A tyrosine at the very end of the target chain sat beside a phenylalanine and an isoleucine, forming a hydrophobic patch bordered by charged side chains and an exposed loop. The target was a bacterial tRNA-binding domain-containing protein, and the binder was a 64-residue miniprotein. All structures were predicted, and all binding outcomes were computed estimates that have not been measured.

Target sequence: MTYAVEVVFEIDRNGYDEAATLVAGDVGGHEFPNSGKEFIEVVNGDASPINVTIITPGLVDGQAIGDRVVVVPATDRTKIGPFPPEKYNNANGMVQFDLSAITSVTLGVFSY

Starting binder: DNYYQFSGSPEEVEAELDKLLTPEQRRIVEEYLEPGEEVEDFMLMPDGILIVRTKKRLKALDLN

Modelled complex:
Amino acid sequence: MTYAVEVVFEIDRNGYDEAATLVAGDVGGHEFPNSGKEFIEVVNGDASPINVTIITPGLVDGQAIGDRVVVVPATDRTKIGPFPPEKYNNANGMVQFDLSAITSVTLGVFSY
Amino acid sequence: DNYYQFSGSPEEVEAELDKLLTPEQRRIVEEYLEPGEEVEDFMLMPDGILIVRTKKRLKALDLN
């Protein structure tokens, strides 16, 4: 299936209006181009916690390594990153992540 | 994967920043806050960049 491609917004010391950039969670998951200087913010507006699963396509000794799972508590938000490219980038230079649920979930991808 | 993040009440966030940062680094943070602007959460990146979020802004501050 198709991961939703996210725009990466560069932030600096003067600040960036995060609220204007958050997008709804996609049942198909999300992906973004990654240089190693990115993080995501996931805002869970729902009354149940959700899992964000960051795909780790890399191999160690020819074997798949486990994906990174981060819990976003109910009515809370979490920042996740950075993502070393050698561990997290797929062949297209993208990091892919899945959401266990999308109800009232918004997110954004930022670089620093 | 080596990062640190923290959120809480304004008092808790302030106390945590005071524990983590030198006085000089704290001055850098205060320099980039507008009057009345409070840090609601932060993330300290492995390369010394501090991500702070306020009600209005998401900022990347170089503490090095």

In the starting model, binder M43, M45, I49 and I51 covered the patch around target F39 and Y112. The binder's fourth strand ran along the target loop from I11 to Y16, making backbone hydrogen bonds through positions 58 and 60. Around these contacts, binder D41, D47 and R53 formed salt bridges with target K79, K37 and E41, respectively. Each mutant was built on the best design so far, called the working design, and compared with it.

The first mutant combined Y32Q, I49T and K59M and ranked better. In the binder's second helix, Q32 hydrogen-bonded to the backbone of target R13, a residue the tyrosine had also engaged. T49 stayed against target Y112, and M59 lay on target G15 as the lysine had. Binder R57 gained a hydrogen bond to the target's N14 backbone, while binder Y3 lost its bond to target R68. Removing a positive charge near R13 may have helped, but no swap was tested alone. All three entered the working design.

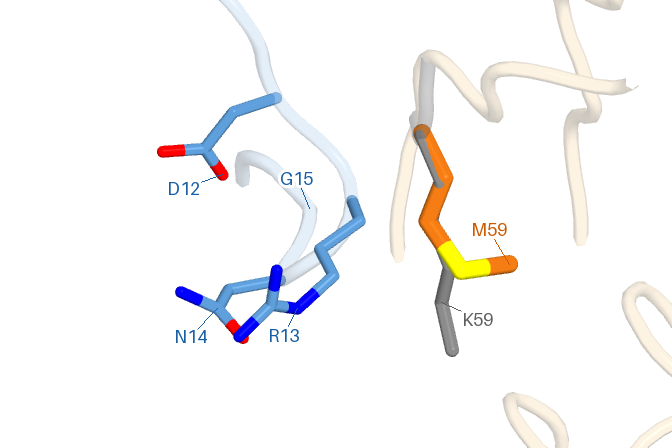
Binder swap K59M beside target D12, R13, N14 and G15, with the old side chain in gray, the new one in orange and target residues in blue. The close-ups each come from a single predicted structure, whose polar contacts are dashed; a bond that most other predictions lack is treated as absent in the text.

D1S, at the binder's N-terminus, was predicted to improve binding. The aspartate had formed a salt bridge with target K87 and a hydrogen bond with Y88, whereas the serine only grazed target P84. The lost contacts did not explain the gain, though they suggested that this end needed no polar anchor. S1 was kept.

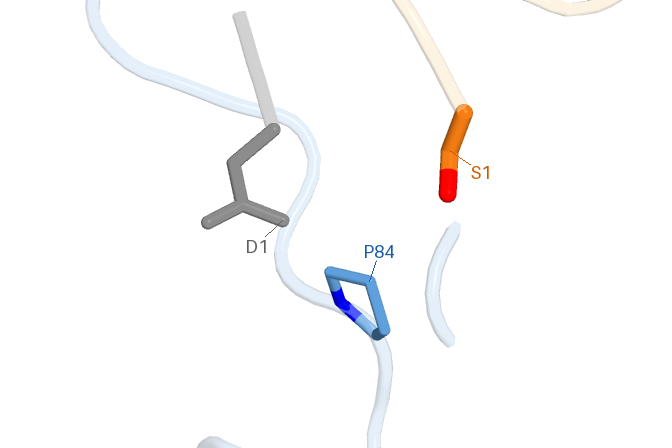
D1S near target P84, with the old binder laid onto the new pose.

Q5L, E14S, E34D and L58A together gave a predicted gain. On the binder's first strand, L5 gave up the glutamine's hydrogen bond but still rested on target K79, whose long aliphatic stem can suit a nonpolar neighbor. Binder positions 14 and 34 had no lasting contact with the target. A58 lost the leucine's reach to target I11, F39 and F110, yet retained the backbone bond with Y16 and contact with E18. The salt bridge from binder R53 to target E41 also returned. A smaller residue at 58 may have let the strand settle more comfortably, and all four swaps were carried forward.

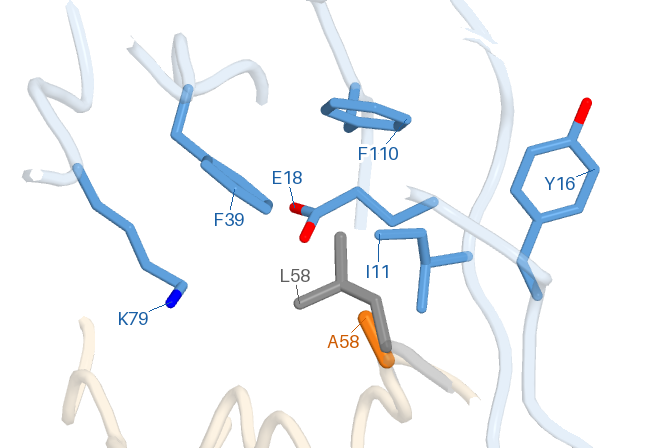
L58A among target I11, Y16, E18, F39, K79 and F110.

A mutant carrying L5W, R53Q, R57F and M59R was inferior by the score. W5 spread across target R77, T78 and K79, and F57 lay along target G15 to D17 but lost the hydrogen bond to N14. R59 added bonds to the target backbone at R13 and N14. Q53 hydrogen-bonded to target K79 in place of the salt bridge with E41. Losing that charge pair, or bringing an arginine close to target R13, could have outweighed the new contacts. The set was dropped.

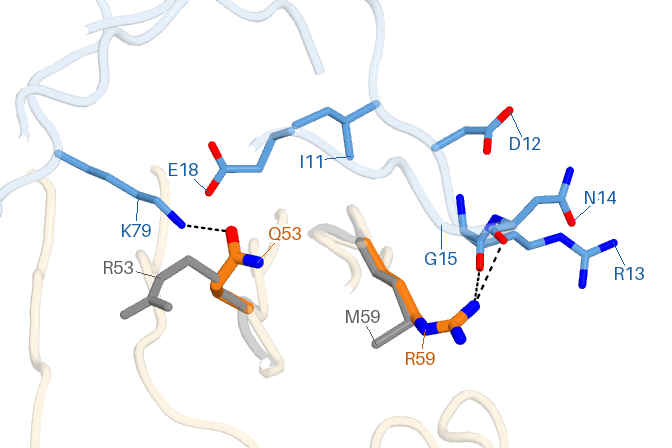
M59R and R53Q, with target I11 through G15, E18 and K79.

E30D left the ranking essentially unchanged. Neither acid at this position in the binder's second helix touched the target consistently, so shortening the side chain had little to alter. The working design retained E30.

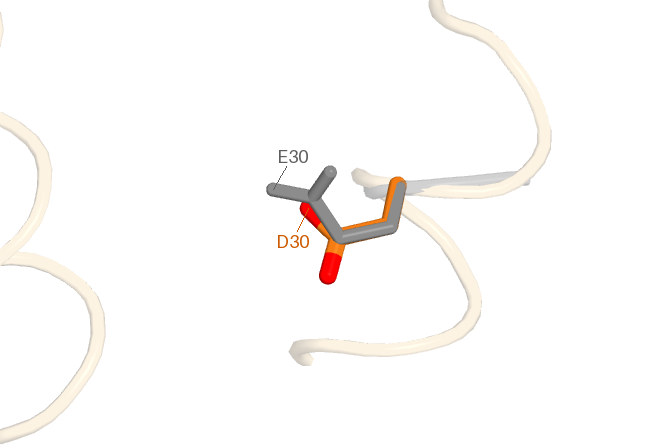
E30D, with no target residue close enough to be drawn.

The combination of Q32R, D41S and M45R was predicted to impair binding severely. No reliable pose emerged, so only the old contacts offered clues. Binder D41 had paired with target K79, M45 had covered target F39 and Y112, and Q32 had lightly touched target R13. The swaps removed a salt bridge and introduced positive charges beside an aromatic patch and an arginine. Any of these might have been costly, and none was retained.

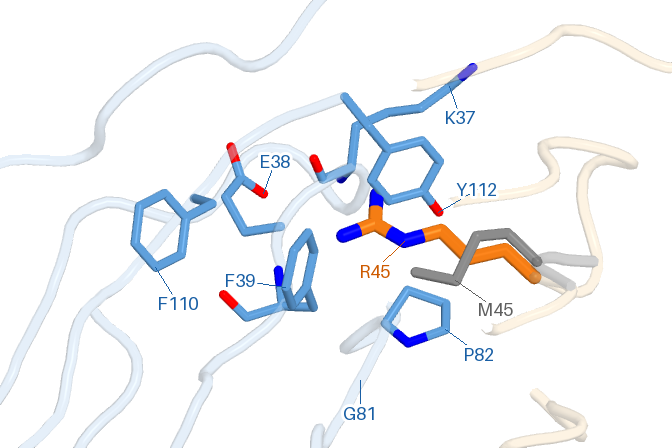
M45R laid onto the earlier design's pose, near target K37, E38, F39, G81, P82, F110 and Y112.

With L5I, D41S and A60S, the design ranked far worse. This complex could not be modelled with confidence either. Binder L5 had leaned on target K79, and A60 had fitted against target I11 and D12 while bonding to the loop's backbone, a snug place for a polar hydroxyl. D41S was shared with the previous mutant, which cast suspicion on the loss of the K79 salt bridge without isolating it. The working design stayed as it was.

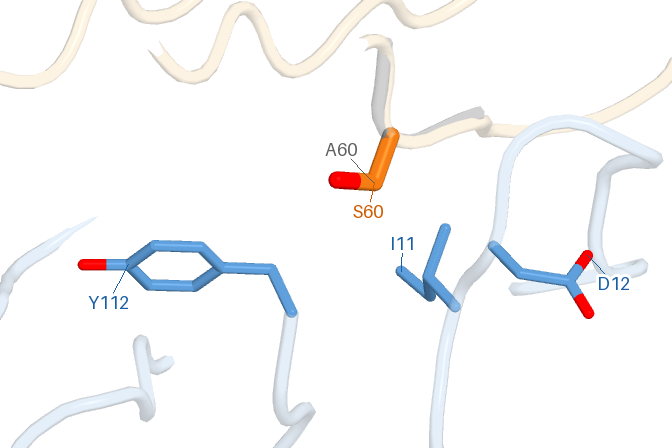
A60S laid onto the earlier design's pose, beside target I11, D12 and Y112.

A large predicted loss followed from S1D, L5E, M45T and M59F. The restored D1 bonded to target R68 and Y88, and E5 to the backbone of target K79. However, T45 reached only Y112, where methionine had also covered F39, and F59 merely skimmed the target loop. Binder M43, P46 and R57 lost contacts with target G81, P82 and N14, respectively. New polar bonds near the binder's N-terminus apparently could not make up for a looser fit elsewhere, and the mutant was set aside.

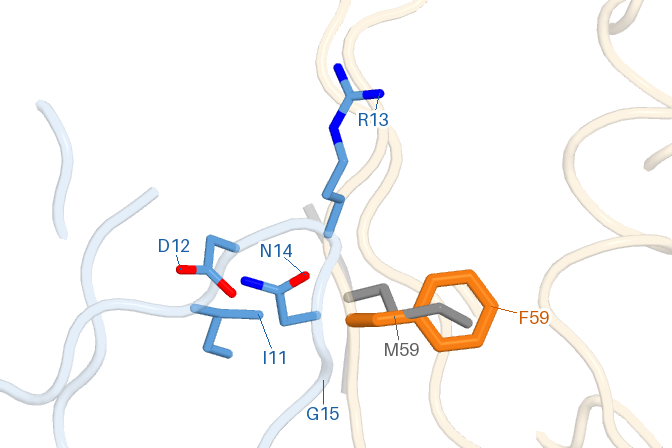
M59F alongside the target loop from I11 to G15.

M43D on its own was predicted to diminish binding sharply. The methionine, on the binder's second strand, had lain across target K79 and G81, and the aspartate mutant yielded no trustworthy pose. Although a nearby lysine might seem to invite an acid, this spot probably offered the stem of K79 and a stretch of backbone, where a short carboxylate would shed water with little in return. M43 remained.

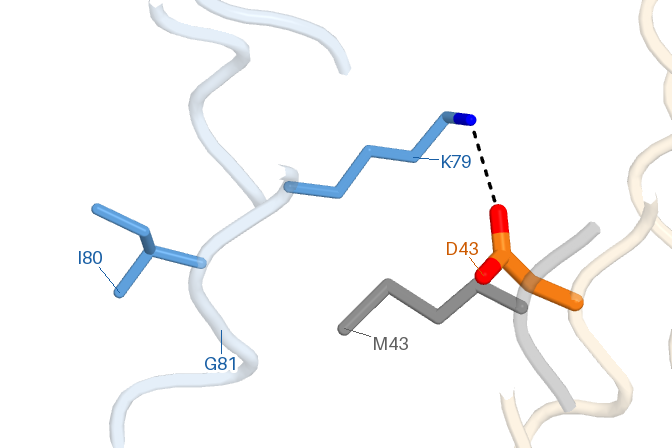
M43D next to target K79, I80 and G81.

The mutant with M43F, M45T and A58L was markedly inferior by the score. F43 kept the methionine's contacts and added target F39, and L58 again reached target I11, F39 and F110. T45 once more lost F39 while holding on to Y112. The shortened side chain at 45 may have been responsible, or the two larger residues may have crowded the patch. Broader hydrophobic contact was evidently not enough, and the swaps were discarded.

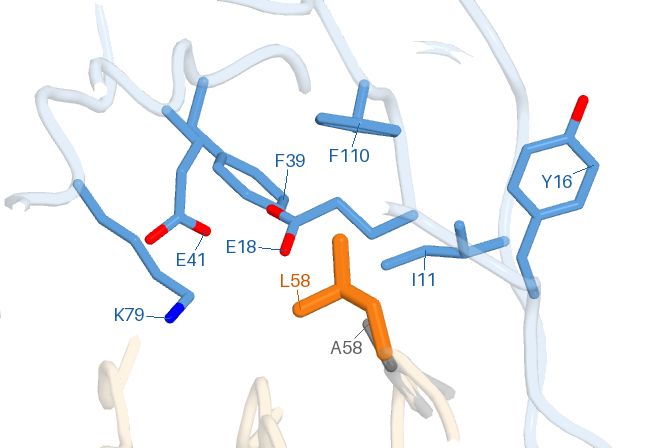
A58L among target I11, Y16, E18, F39, E41, K79 and F110.

Y3I, I51V, R53Y and A60F, made together, ranked much worse. The prediction gave no dependable placement for the binder. Its Y3 had only brushed the target, but I51 had sat on target F39 and Y112, R53 had paired with target E41, and A60 had been tucked against the loop. A ring at 60 could plausibly have pushed the strand off its backbone partners, although the trimmed hydrophobic contact and missing salt bridge were also candidates. None of the four was adopted.

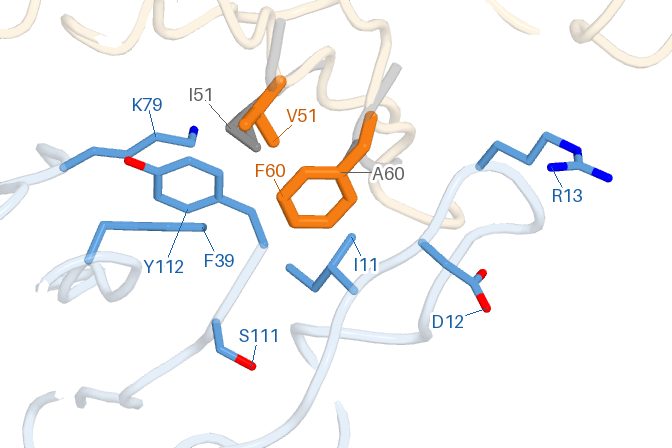
A60F and I51V laid onto the earlier design's pose, with target I11, D12, R13, F39, K79, S111 and Y112.

For Y3F, M45L and M59Q, the outcome was a steep predicted loss. The swaps looked mild, yet left no convincing model of the complex. Binder Y3 had been peripheral, M59 had covered target G15, and M45 had spanned target F39 and Y112. Branched leucine may not have followed the path of a flexible methionine between those rings, though the other swaps could not be excluded. The working design was unchanged.

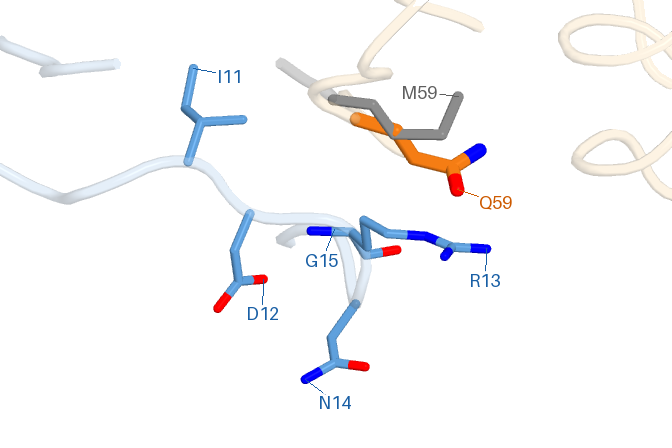
M59Q near target I11, D12, R13, N14 and G15.

S9T, V39A and T49V produced a mutant that was superior by the score. Positions 9 and 39 lay in binder loops and made no persistent target contact. On the third strand, V49 met target Y112 just as threonine had. Exchanging a hydroxyl for a methyl could suit an aromatic neighbor, but the contacts were the same and the loop swaps might have acted through the binder's fold. All three joined the working design.

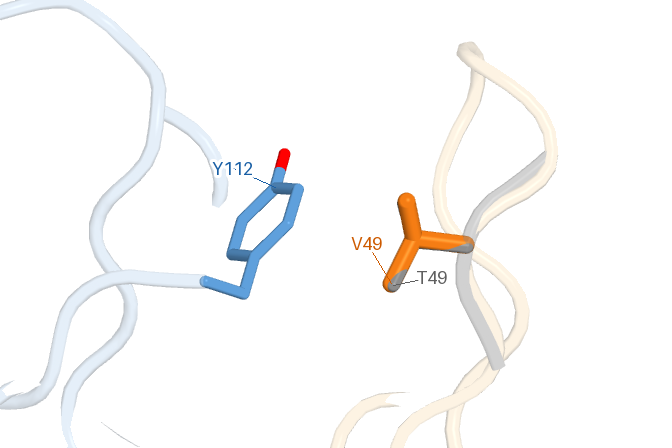
T49V against target Y112.

R57Y made no appreciable difference to predicted binding. At the start of the binder's fourth strand, the tyrosine gave up the arginine's hydrogen bond to the target's N14 backbone, stayed on G15 and added contact with Y16. The changes may have roughly cancelled, and R57 was left in place.

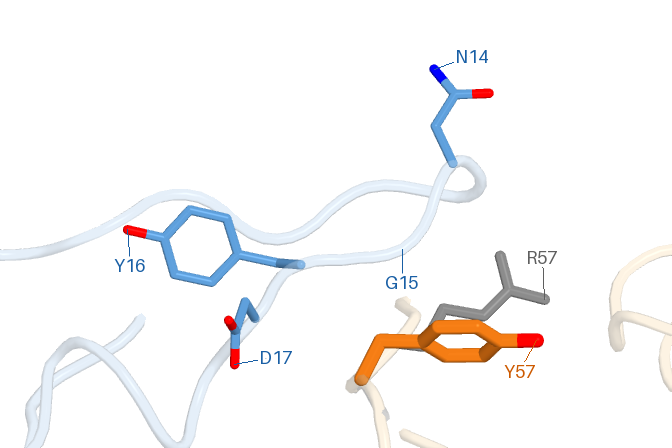
R57Y beside target N14, G15, Y16 and D17.

The single swap A58I ranked worse. Isoleucine preserved the backbone bond with target Y16 and extended to I11 and F39, but neighboring binder M59 lost its contact with target G15. Extra bulk may have shifted the strand against the loop. That reading agreed with the earlier mutants that removed and restored leucine here, and A58 was retained.

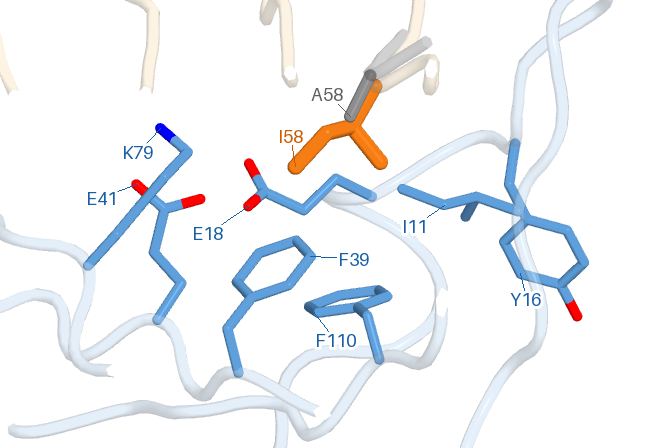
A58I surrounded by target I11, Y16, E18, F39, E41, K79 and F110.

L5A, D47N, R57S and M59L were jointly predicted to impair binding substantially. A5 no longer held on to target K79, and neutral N47 lost the salt bridge with target K37. S57 still touched target G15 but lacked the bond to N14, while L59 made only glancing contact with the loop. Several edges of the interface loosened at once, so the loss could not be assigned to one swap. This mutant was not carried forward.

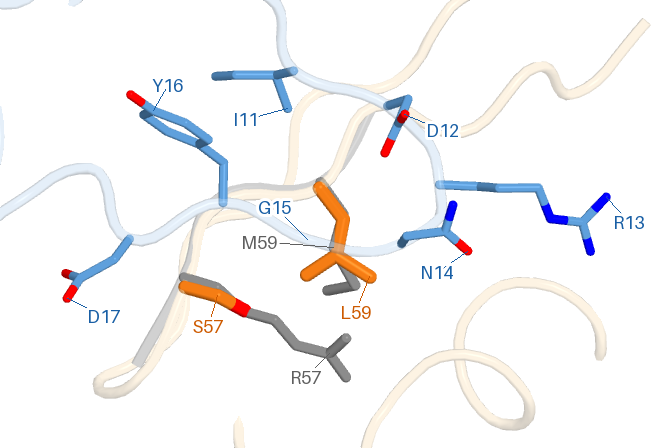
M59L and R57S along the target loop from I11 to D17.

The best design overall was the one obtained with S9T, V39A and T49V. It ranked far better than the start and had a confidently predicted interface. Its accumulated swaps were D1S, Q5L, S9T, E14S, Y32Q, E34D, V39A, I49V, L58A and K59M.

Final binder: SNYYLFSGTPEEVSAELDKLLTPEQRRIVEEQLDPGEEAEDFMLMPDGVLIVRTKKRAMALDLN

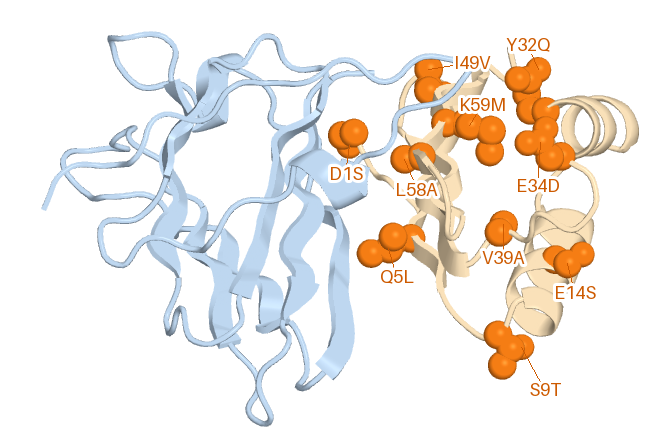
The whole final complex, with the target in pale blue, the binder in pale orange and side chains that differ from the start as orange spheres.

For this target, the predictions favored nonpolar cover over F39, Y112 and the K79 to G81 stretch, supplied by binder M43, M45, V49 and I51, with L5 on K79. They also favored a strand hydrogen-bonded to the target's D12 to Y16 loop, with small alanines at binder positions 58 and 60 and methionine between them. The best design kept binder D41, D47 and R53 paired with target K79, K37 and E41. Binder position 1 did better with serine than aspartate, and position 57 accepted arginine or tyrosine.

The clearest things to avoid, each tested alone, were an acid at binder position 43 and a bulky isoleucine at 58. Every mutant that replaced M45, A60 or one of the three salt-bridging residues also ranked lower, though always with other swaps present. Overall, the predictions favored side chains sized to fit this surface over those that simply touched more of it.